User: How can a binder cover a greasy patch on a protein while also accommodating the charged groups around it? The target is a bacterial NIF system FeS cluster assembly NifU C-terminal domain-containing protein, and the binder is a nanobody.

Target sequence: MAIARRVEEALSDVRRALVADGYELAVQDLPGGTLRIQIEAGPQACAECLVPKEVMLEILRASLDGLFHVGTLELLYPGDVSQMNGGDHA

Starting nanobody: QVQLQESGGGLVQPGGSLRLSCAASGTTFSLKYMGWYRQAPGKERELVASILSGGNTIYAESVEGRFTISRDNVKNTLYLQMNSLKPEDTAMYYCRDFRSGSWGQGTQVTVSS

Folding the sequences together gives this model.
């Protein structure tokens, strides 16, 4: 409960920036201490506004820096597939 | 192509202030996603402040409350106002345009008594 609220507060600025460019940010707290962040394009998404994935990871890590219980951060960009067993990509 | 040039670094006493500037030129996009990094000797480069779309800002915990990132879209310039400087803020400071991945050449900030 407290971790979920702190994560949402920490990500509020990132979420607002993404929403302004037509993207959505979903957060899933997965087993094993993995925090999955999924960025999805909405109907009016600005494709050229989305920064490279590695930069977004740096931004997210900075936003979550004060949350010492965030173990693994998994970021999914639009068009990404879950990297489960083999990473099969169509 | 984005070209970035930092300025405003220097030697300052603990508790002092500096304002860094990062002038962008070349093929210009909106300056919606930019940030300041720093690299101290023997350490990895770290992101200390970001400004995102809509003017939303994000700071590393070590600088929050002391540093302020801002931009001037007319002058294509990113700023970092650094107040209450501490010796651990000593580093080479770089600006970065997140969308192009371009880096500036850096400006040295040294905080020493």
């Amino acid at each position: 409960m407290a971790i979920a609220r702190r994560v949402e507060e920490a990500l509020s600025d990132v979420r607002r920036a993404l929403v302004a460019d037509g993207y959505e940010l979903a957060v899933q707290d997965l087993p094993g201490g993995t925090l999955r962040i999924q960025i999805e394009a909405g109907p009016q998404a600005c494709a050229e506004c989305l920064v490279p994935k590695e930069v977004m990871l740096e931004i997210l890590r900075a936003s979550l820096d004060g949350l010492f219980h965030v173990g693994t951060l998994e970021l999914l960009y639009p068009g990404d597939v879950s990297q489960m067993n083999g990473g099969d990509h169509a | 192509q984005v070209q970035l040039q930092e300025s405003g670094g220097g030697l300052v006493q603990p508790g002092g202030s500096l304002r860094l500037s990062c002038a962008a030129s070349g093929t210009t996009f909106s300056l919606k996603y930019m940030g300041w990094y720093r690299q101290a000797p023997g350490k990895e480069r770290e992101l200390v402040a970001s400004i995102l779309s809509g003017g939303n800002t994000i700071y590393a915990e070590s600088v929050e409350g002391r540093f302020t990132i801002s931009r001037d879209n007319v002058k294509n310039t990113l700023y970092l106002q650094m107040n209450s400087l501490k010796p651990e803020d000593t580093a080479m400071y770089y600006c970065r345009d997140f969308r192009s991945g371009s880096w500036g050449q850096g400006t040295q900030v040294t905080v020493s008594s």

Model: The site is largely helical, with the target's nonpolar Val14, Ala17, Val55 and Ile59 lying among its acidic Asp13, Asp21 and Glu58. Burying hydrocarbon is generally favorable, but stripping water from a carboxylate is costly unless it gains a partner. All structures and binding changes here are computed predictions, not experimental observations. Numbering is sequential along each chain, with no antibody scheme. Each variant is compared with the reference, the best design so far.

User: What does the replacement R99Q do?

Model: The binder's Arg99, in CDR3, hydrogen bonds to the backbone of target Glu48 and rests against Glu48, Cys49 and Val51. With glutamine, computed binding goes up, and this variant becomes the reference. Gln99 keeps the backbone bond and the Cys49 contact, so arginine's extra reach seems unnecessary. The contacts don't explain the gain, especially as binder Arg96 loses its salt bridge to target Glu58.

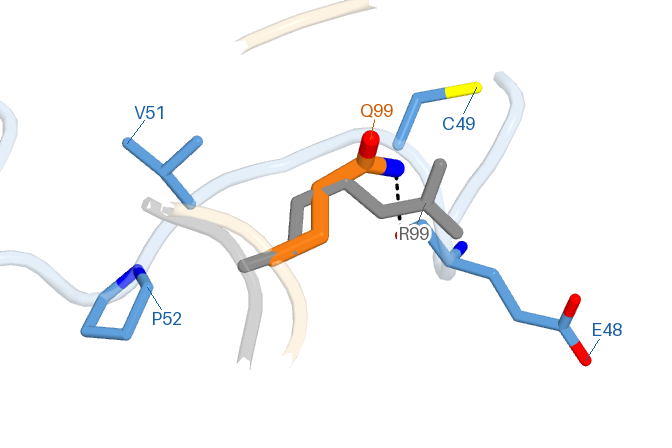
R99Q beside target Glu48, Cys49 and Val51, with the old side chain gray, the new one orange and target residues blue. The close-ups each come from a single predicted structure, whose polar contacts are dashed; the text counts only contacts that most of the models share.

User: And Y33R, in CDR1?

Model: Binder Tyr33 touches target Ala17 and Val51, and hydrogen bonds to Asp21 and the Ala17 backbone. Arginine is predicted to diminish binding sharply. No reliable binding arrangement emerges. A positive charge might seem suited to an aspartate, but it probably cannot substitute for the ring's packing.

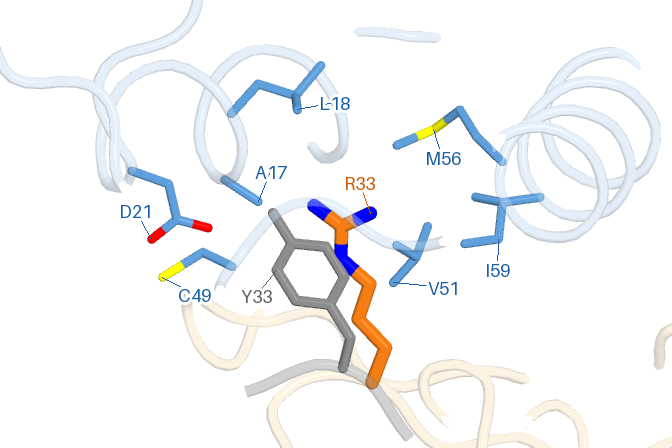
Y33R with target Ala17, Asp21 and Val51.

User: What about I58M?

Model: Ile58, in the binder's CDR2, lies against target Ala62 and Ser63. The variant is predicted to bind much more weakly. Methionine touches target Ile59 and Ser63, while binder Leu52 loses its own contact with Ile59. The longer, more flexible chain may disturb its neighbor's fit.

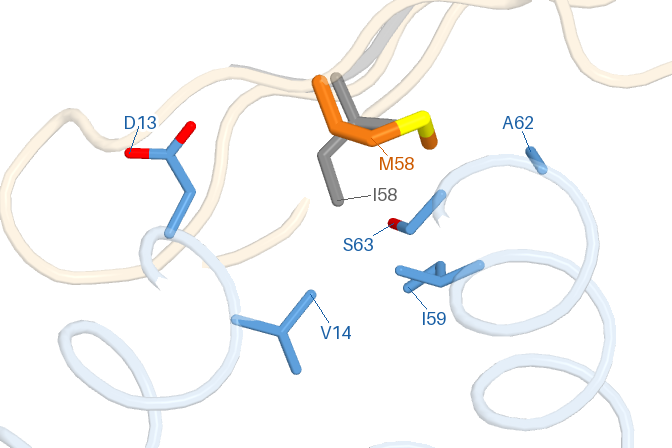
I58M near target Ile59, Ala62 and Ser63.

User: How does N56H fare?

Model: The binder's Asn56, also in CDR2, touches target Asp13 and hydrogen bonds to Arg16. Computed binding is essentially unchanged, so asparagine stays. Histidine hydrogen bonds to Asp13 instead and contacts Asp13, Arg16 and Ala17, apparently an even trade.

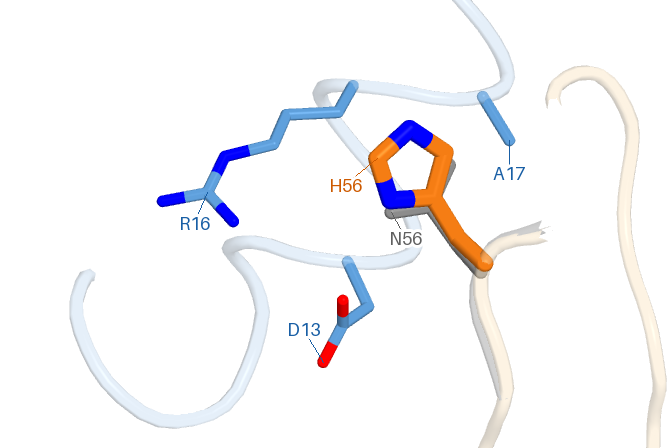
N56H beside target Asp13, Arg16 and Ala17.

User: And T57A, next door?

Model: Binder Thr57 only grazes target Asp13. Alanine is expected to hurt. It too hardly reaches Asp13, but binder Lys32 loses a salt bridge to target Asp21, and binder Tyr33 and Ser53 lose their packing against target Ala17. Threonine may act indirectly, by supporting the loop's shape.

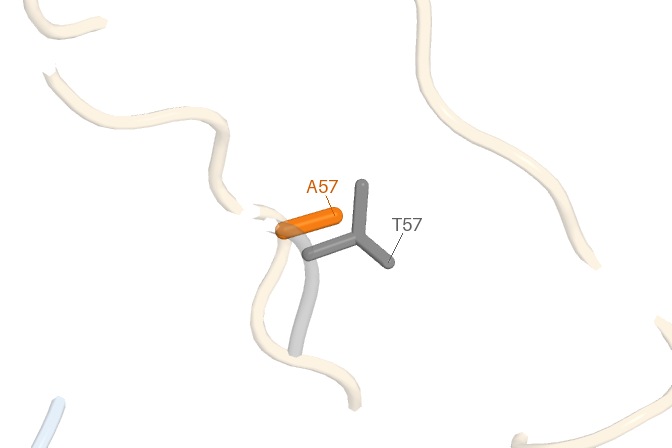
T57A, with no target residue near enough to be drawn.

User: What happens with F98L?

Model: Phe98, in the binder's CDR3, covers target Val51, Val55 and Ile59. Leucine is predicted to boost binding and joins R99Q in the reference. It keeps the Val55 and Ile59 contacts, and binder Arg96 regains its salt bridge to target Glu58. A smaller hydrophobic group may let the loop settle more comfortably.

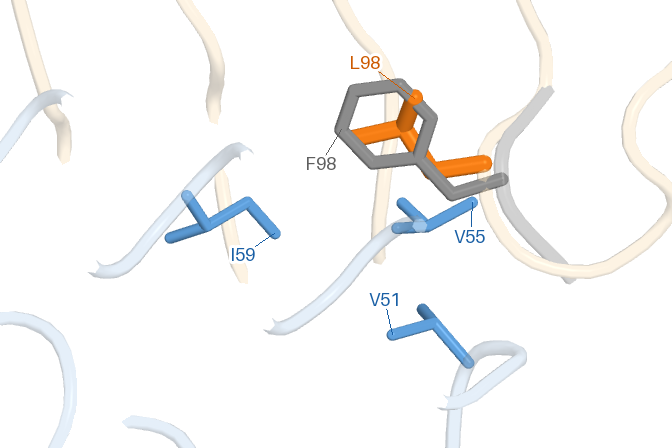
F98L against target Val51, Val55 and Ile59.

User: What if Y33W and I58V come together?

Model: In the reference, binder Tyr33 meets target Ala17 and Val51 and hydrogen bonds to Asp21, while binder Ile58 touches target Val14, Ala62 and Ser63. This variant is predicted to bind more tightly, and both replacements are carried forward.

Trp33 keeps tyrosine's partners, including the Asp21 bond, and adds target Leu18, Met56 and Ile59. Val58 sits on target Ile59, Ala62 and Ser63. The indole plausibly suits this spot by offering a broad nonpolar face along with an NH donor, but neither replacement can be credited alone.

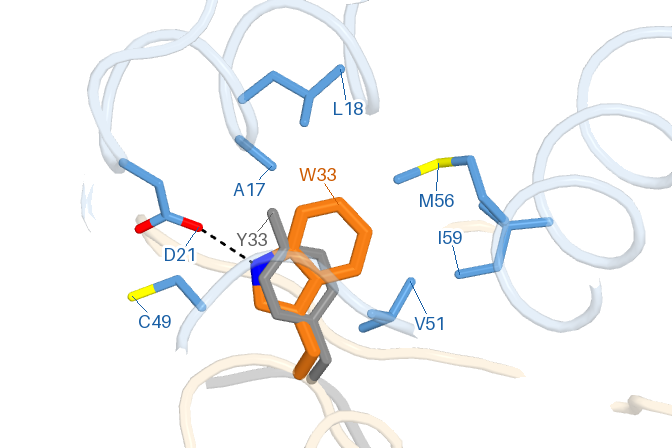
Y33W among target Ala17, Leu18, Asp21, Val51, Met56 and Ile59.

User: How about W33N?

Model: Binder Trp33 spans that nonpolar patch and bonds to target Asp21. Computed binding goes down steeply with asparagine. The nanobody shifts, Asn33 touches only target Ile59, and binder Leu52 leaves target Val14. Asparagine can donate hydrogen bonds, but is probably too small and polar to fill the space.

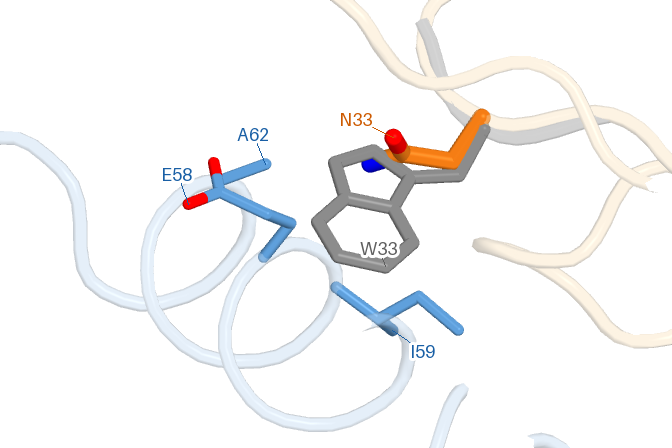
W33N near target Glu58, Ile59 and Ala62, with the old binder laid onto the new pose.

User: What does L52I do?

Model: The binder's Leu52, in CDR2, nestles among target Val14, Ala17 and Ile59. Its isomer is expected to hurt greatly. Isoleucine retains Val14 and Ala17 but misses Ile59. Since size and hydrophobicity hardly change, the position of the branch seems to matter.

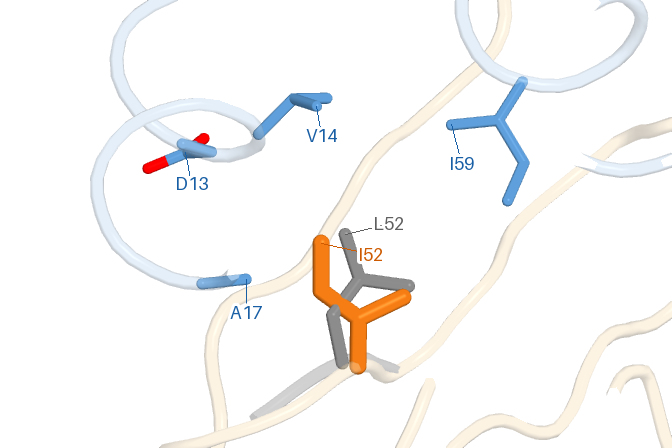
L52I with target Val14, Ala17 and Ile59.

User: And L52N?

Model: This replaces the same leucine against target Val14, Ala17 and Ile59, and the variant is predicted to bind far more weakly. Asparagine exchanges that packing for a hydrogen bond to the Ala17 backbone, and binder Trp33 loses target Leu18 and Met56. The new bond apparently cannot repay the lost nonpolar burial.

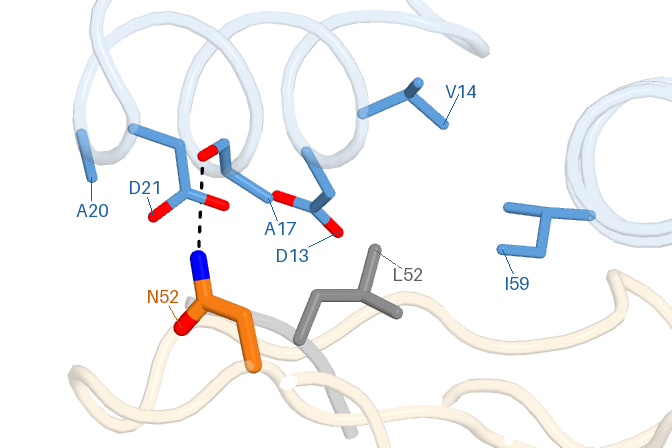
L52N near target Val14, Ala17, Asp21 and Ile59.

User: What about L52F?

Model: Here a ring takes leucine's place between target Val14, Ala17 and Ile59. It is predicted to diminish binding substantially. Phenylalanine keeps those partners and adds Asp13, but binder Ser53 loses contact with target Ala17, and binder Asn56 loses its bond to target Arg16. The bulk may displace neighbors, which again suggests that this position depends on shape.

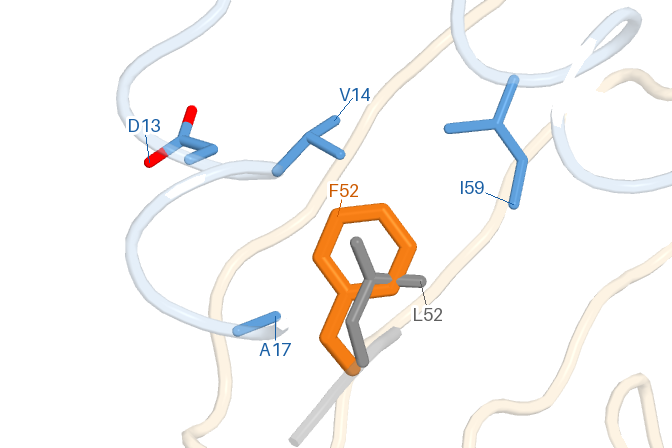
L52F beside target Asp13, Val14, Ala17 and Ile59.

User: How do S53F and Q99Y fare as a pair?

Model: Binder Ser53 touches target Ala17 and hydrogen bonds to Asp21, while binder Gln99 bonds to the backbone of target Glu48 and touches Cys49. Computed binding goes far down. The variant has no dependable placement on the target. Phenylalanine cannot make serine's side-chain hydrogen bond, and either ring might crowd the interface, but their effects cannot be separated.

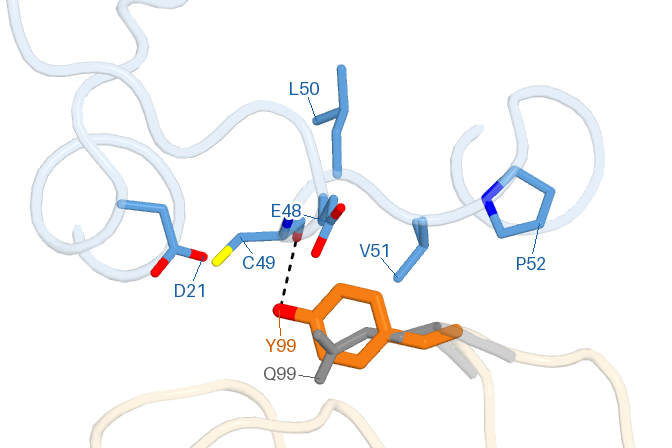
Q99Y with target Glu48, Cys49 and Val51.

User: And S50H with L98T?

Model: The binder's Ser50, in CDR2, just brushes target Ile59, and its Leu98 rests on target Val55. Together the replacements are expected to hurt severely. His50 presses against Ile59, Thr98 contacts target Val51 and Val55, and binder Gln99 loses its packing against target Cys49. Both put polar groups against nonpolar surface, a possible cost, though either could be responsible.

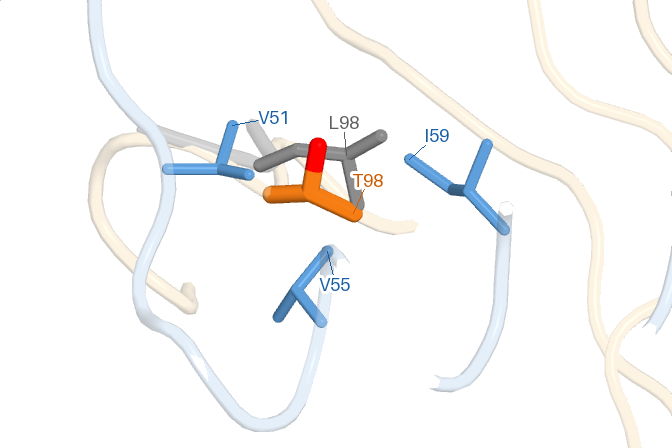
L98T against target Val51, Val55 and Ile59.

User: What does S53E do?

Model: Binder Ser53 sits by target Ala17 and hydrogen bonds to Asp21. With glutamate, the nanobody is predicted to bind more weakly. Glu53 contacts target Ala17, Ala20 and Asp21, but the hydrogen bond gives way to neighboring negative charges. Repulsion probably outweighs the added contact.

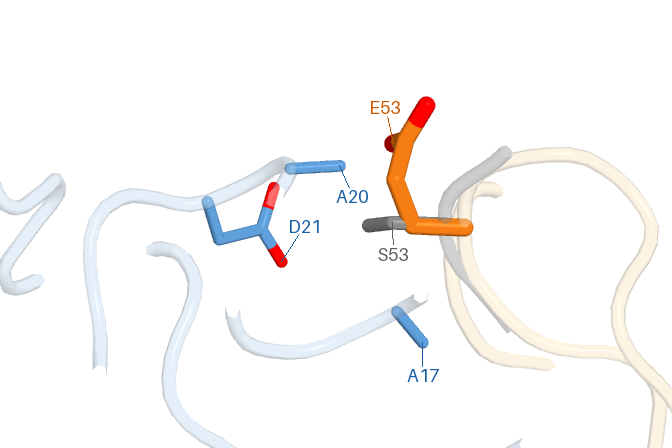
S53E beside target Ala17, Ala20 and Asp21.

User: What about T57L plus R96W?

Model: Both binder residues make only glancing contact in this reference, Thr57 with target Asp13, and Arg96 with target Val55 and Glu58. The pair is predicted to diminish binding greatly. The modelled complex is too uncertain to supply new contacts. An altered loop shape or the loss of positive charge near Glu58 might contribute, but the cause is unresolved.

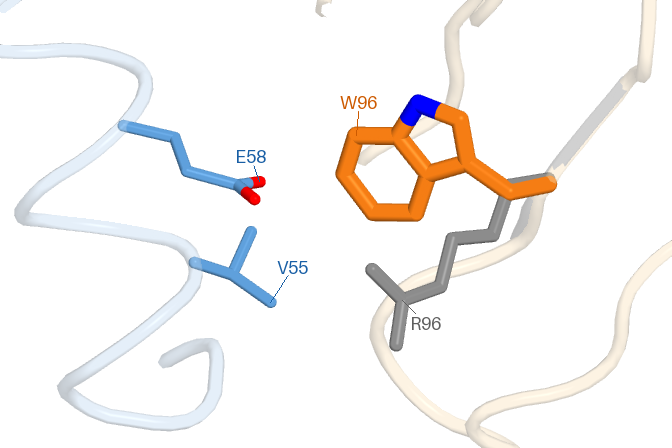
R96W near target Val55 and Glu58, with the variant laid onto the earlier design's pose.

User: How does W33I with V58F turn out?

Model: Binder Trp33 covers target Ala17, Leu18, Val51, Met56 and Ile59 and bonds to Asp21, while binder Val58 meets target Ile59, Ala62 and Ser63. Computed binding goes down. The nanobody docks differently, with Ile33 on target Glu58 and Ile59, and Phe58 on target Pro52, Glu54 and Val55. Shrinking one side chain while enlarging the other probably spoils the original fit, so this says little about either alone.

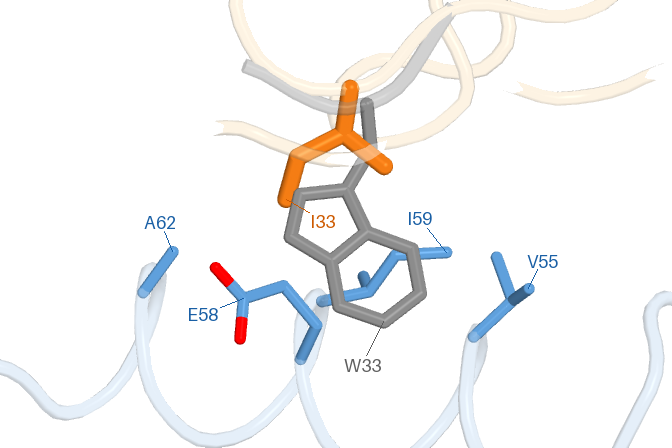
W33I near target Val55, Glu58 and Ile59, with the old binder laid onto the new pose.

User: And V58Q?

Model: The binder's Val58 lies along target Ile59, Ala62 and Ser63. Glutamine is expected to hurt a great deal. It retains only Ile59, and binder Trp33 loses its hydrogen bond to target Asp21. Taken with methionine, this suggests that long, flexible chains fit here less well than compact, branched ones.

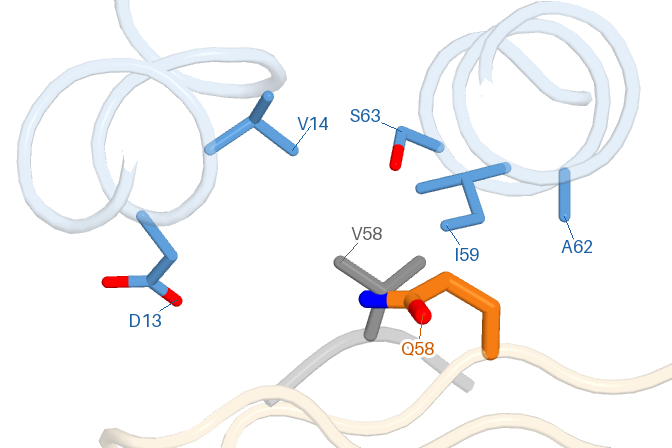
V58Q with target Ile59, Ala62 and Ser63.

User: What happens with Q99K?

Model: Binder Gln99 hydrogen bonds to the backbone of target Glu48 and touches Cys49. The variant is predicted to bind about as well, so the reference keeps glutamine. Lysine bonds to the backbones of target Glu48 and Leu50 and lies against Glu48 and Val51. Either donor seems to serve, so positive charge alone is unlikely to explain arginine's poorer showing.

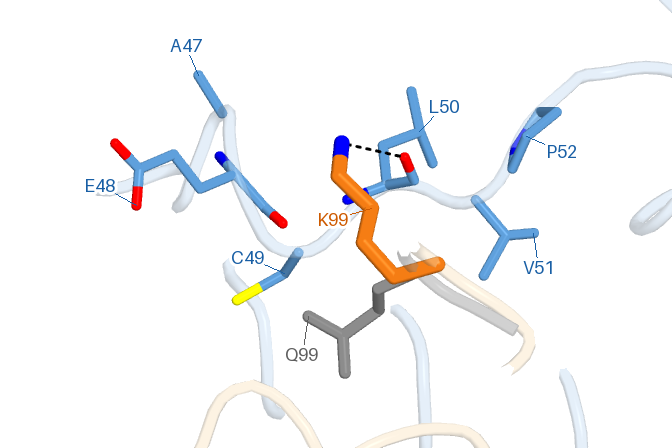
Q99K beside target Glu48, Cys49, Leu50 and Val51.

User: Which design is best overall?

Model: The one carrying Y33W, I58V, F98L and R99Q. It is predicted to bind far more tightly than the starting nanobody, and its interface is modelled with confidence.

Final sequence: QVQLQESGGGLVQPGGSLRLSCAASGTTFSLKWMGWYRQAPGKERELVASILSGGNTVYAESVEGRFTISRDNVKNTLYLQMNSLKPEDTAMYYCRDLQSGSWGQGTQVTVSS

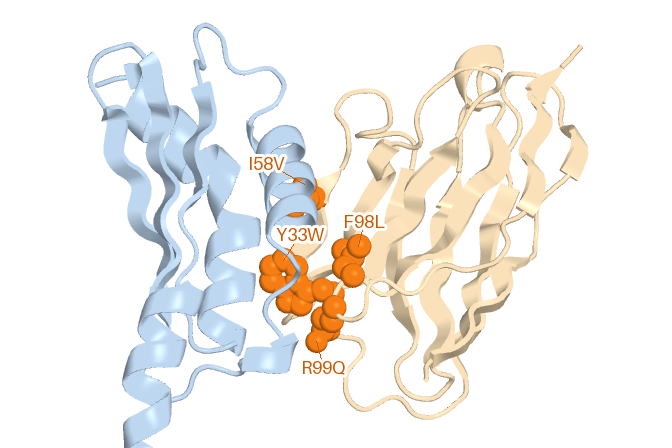
The whole final complex, with the target pale blue, the binder pale orange and side chains that differ from the start as orange spheres.

User: So what does this target want from a binder?

Model: The predictions favor a closely fitted hydrophobic center. On the binder, that means a large aromatic with a hydrogen bond donor at 33, leucine at 52, a compact branched residue such as valine or isoleucine at 58, and leucine over phenylalanine at 98. Binder Trp33, Leu52, Val58 and framework Leu47 all converge on target Ile59.

Around that center, they favor hydrogen bonding partners: serine at binder position 53 for target Asp21, asparagine or histidine at 56 for target Arg16 or Asp13, and glutamine or lysine at 99 for the target's Glu48 backbone. The binder's framework Tyr37 also bonds to target Glu58, though no variant tests it. Binder Thr57 is worth keeping despite its minimal contact.

The predictions argue against arginine or asparagine at binder position 33, a change of shape or polarity at 52, long flexible chains at 58, and negative charge beside target Asp21. Added contact alone is a poor guide here, since a side chain also has to match the local chemistry and leave room for its neighbors.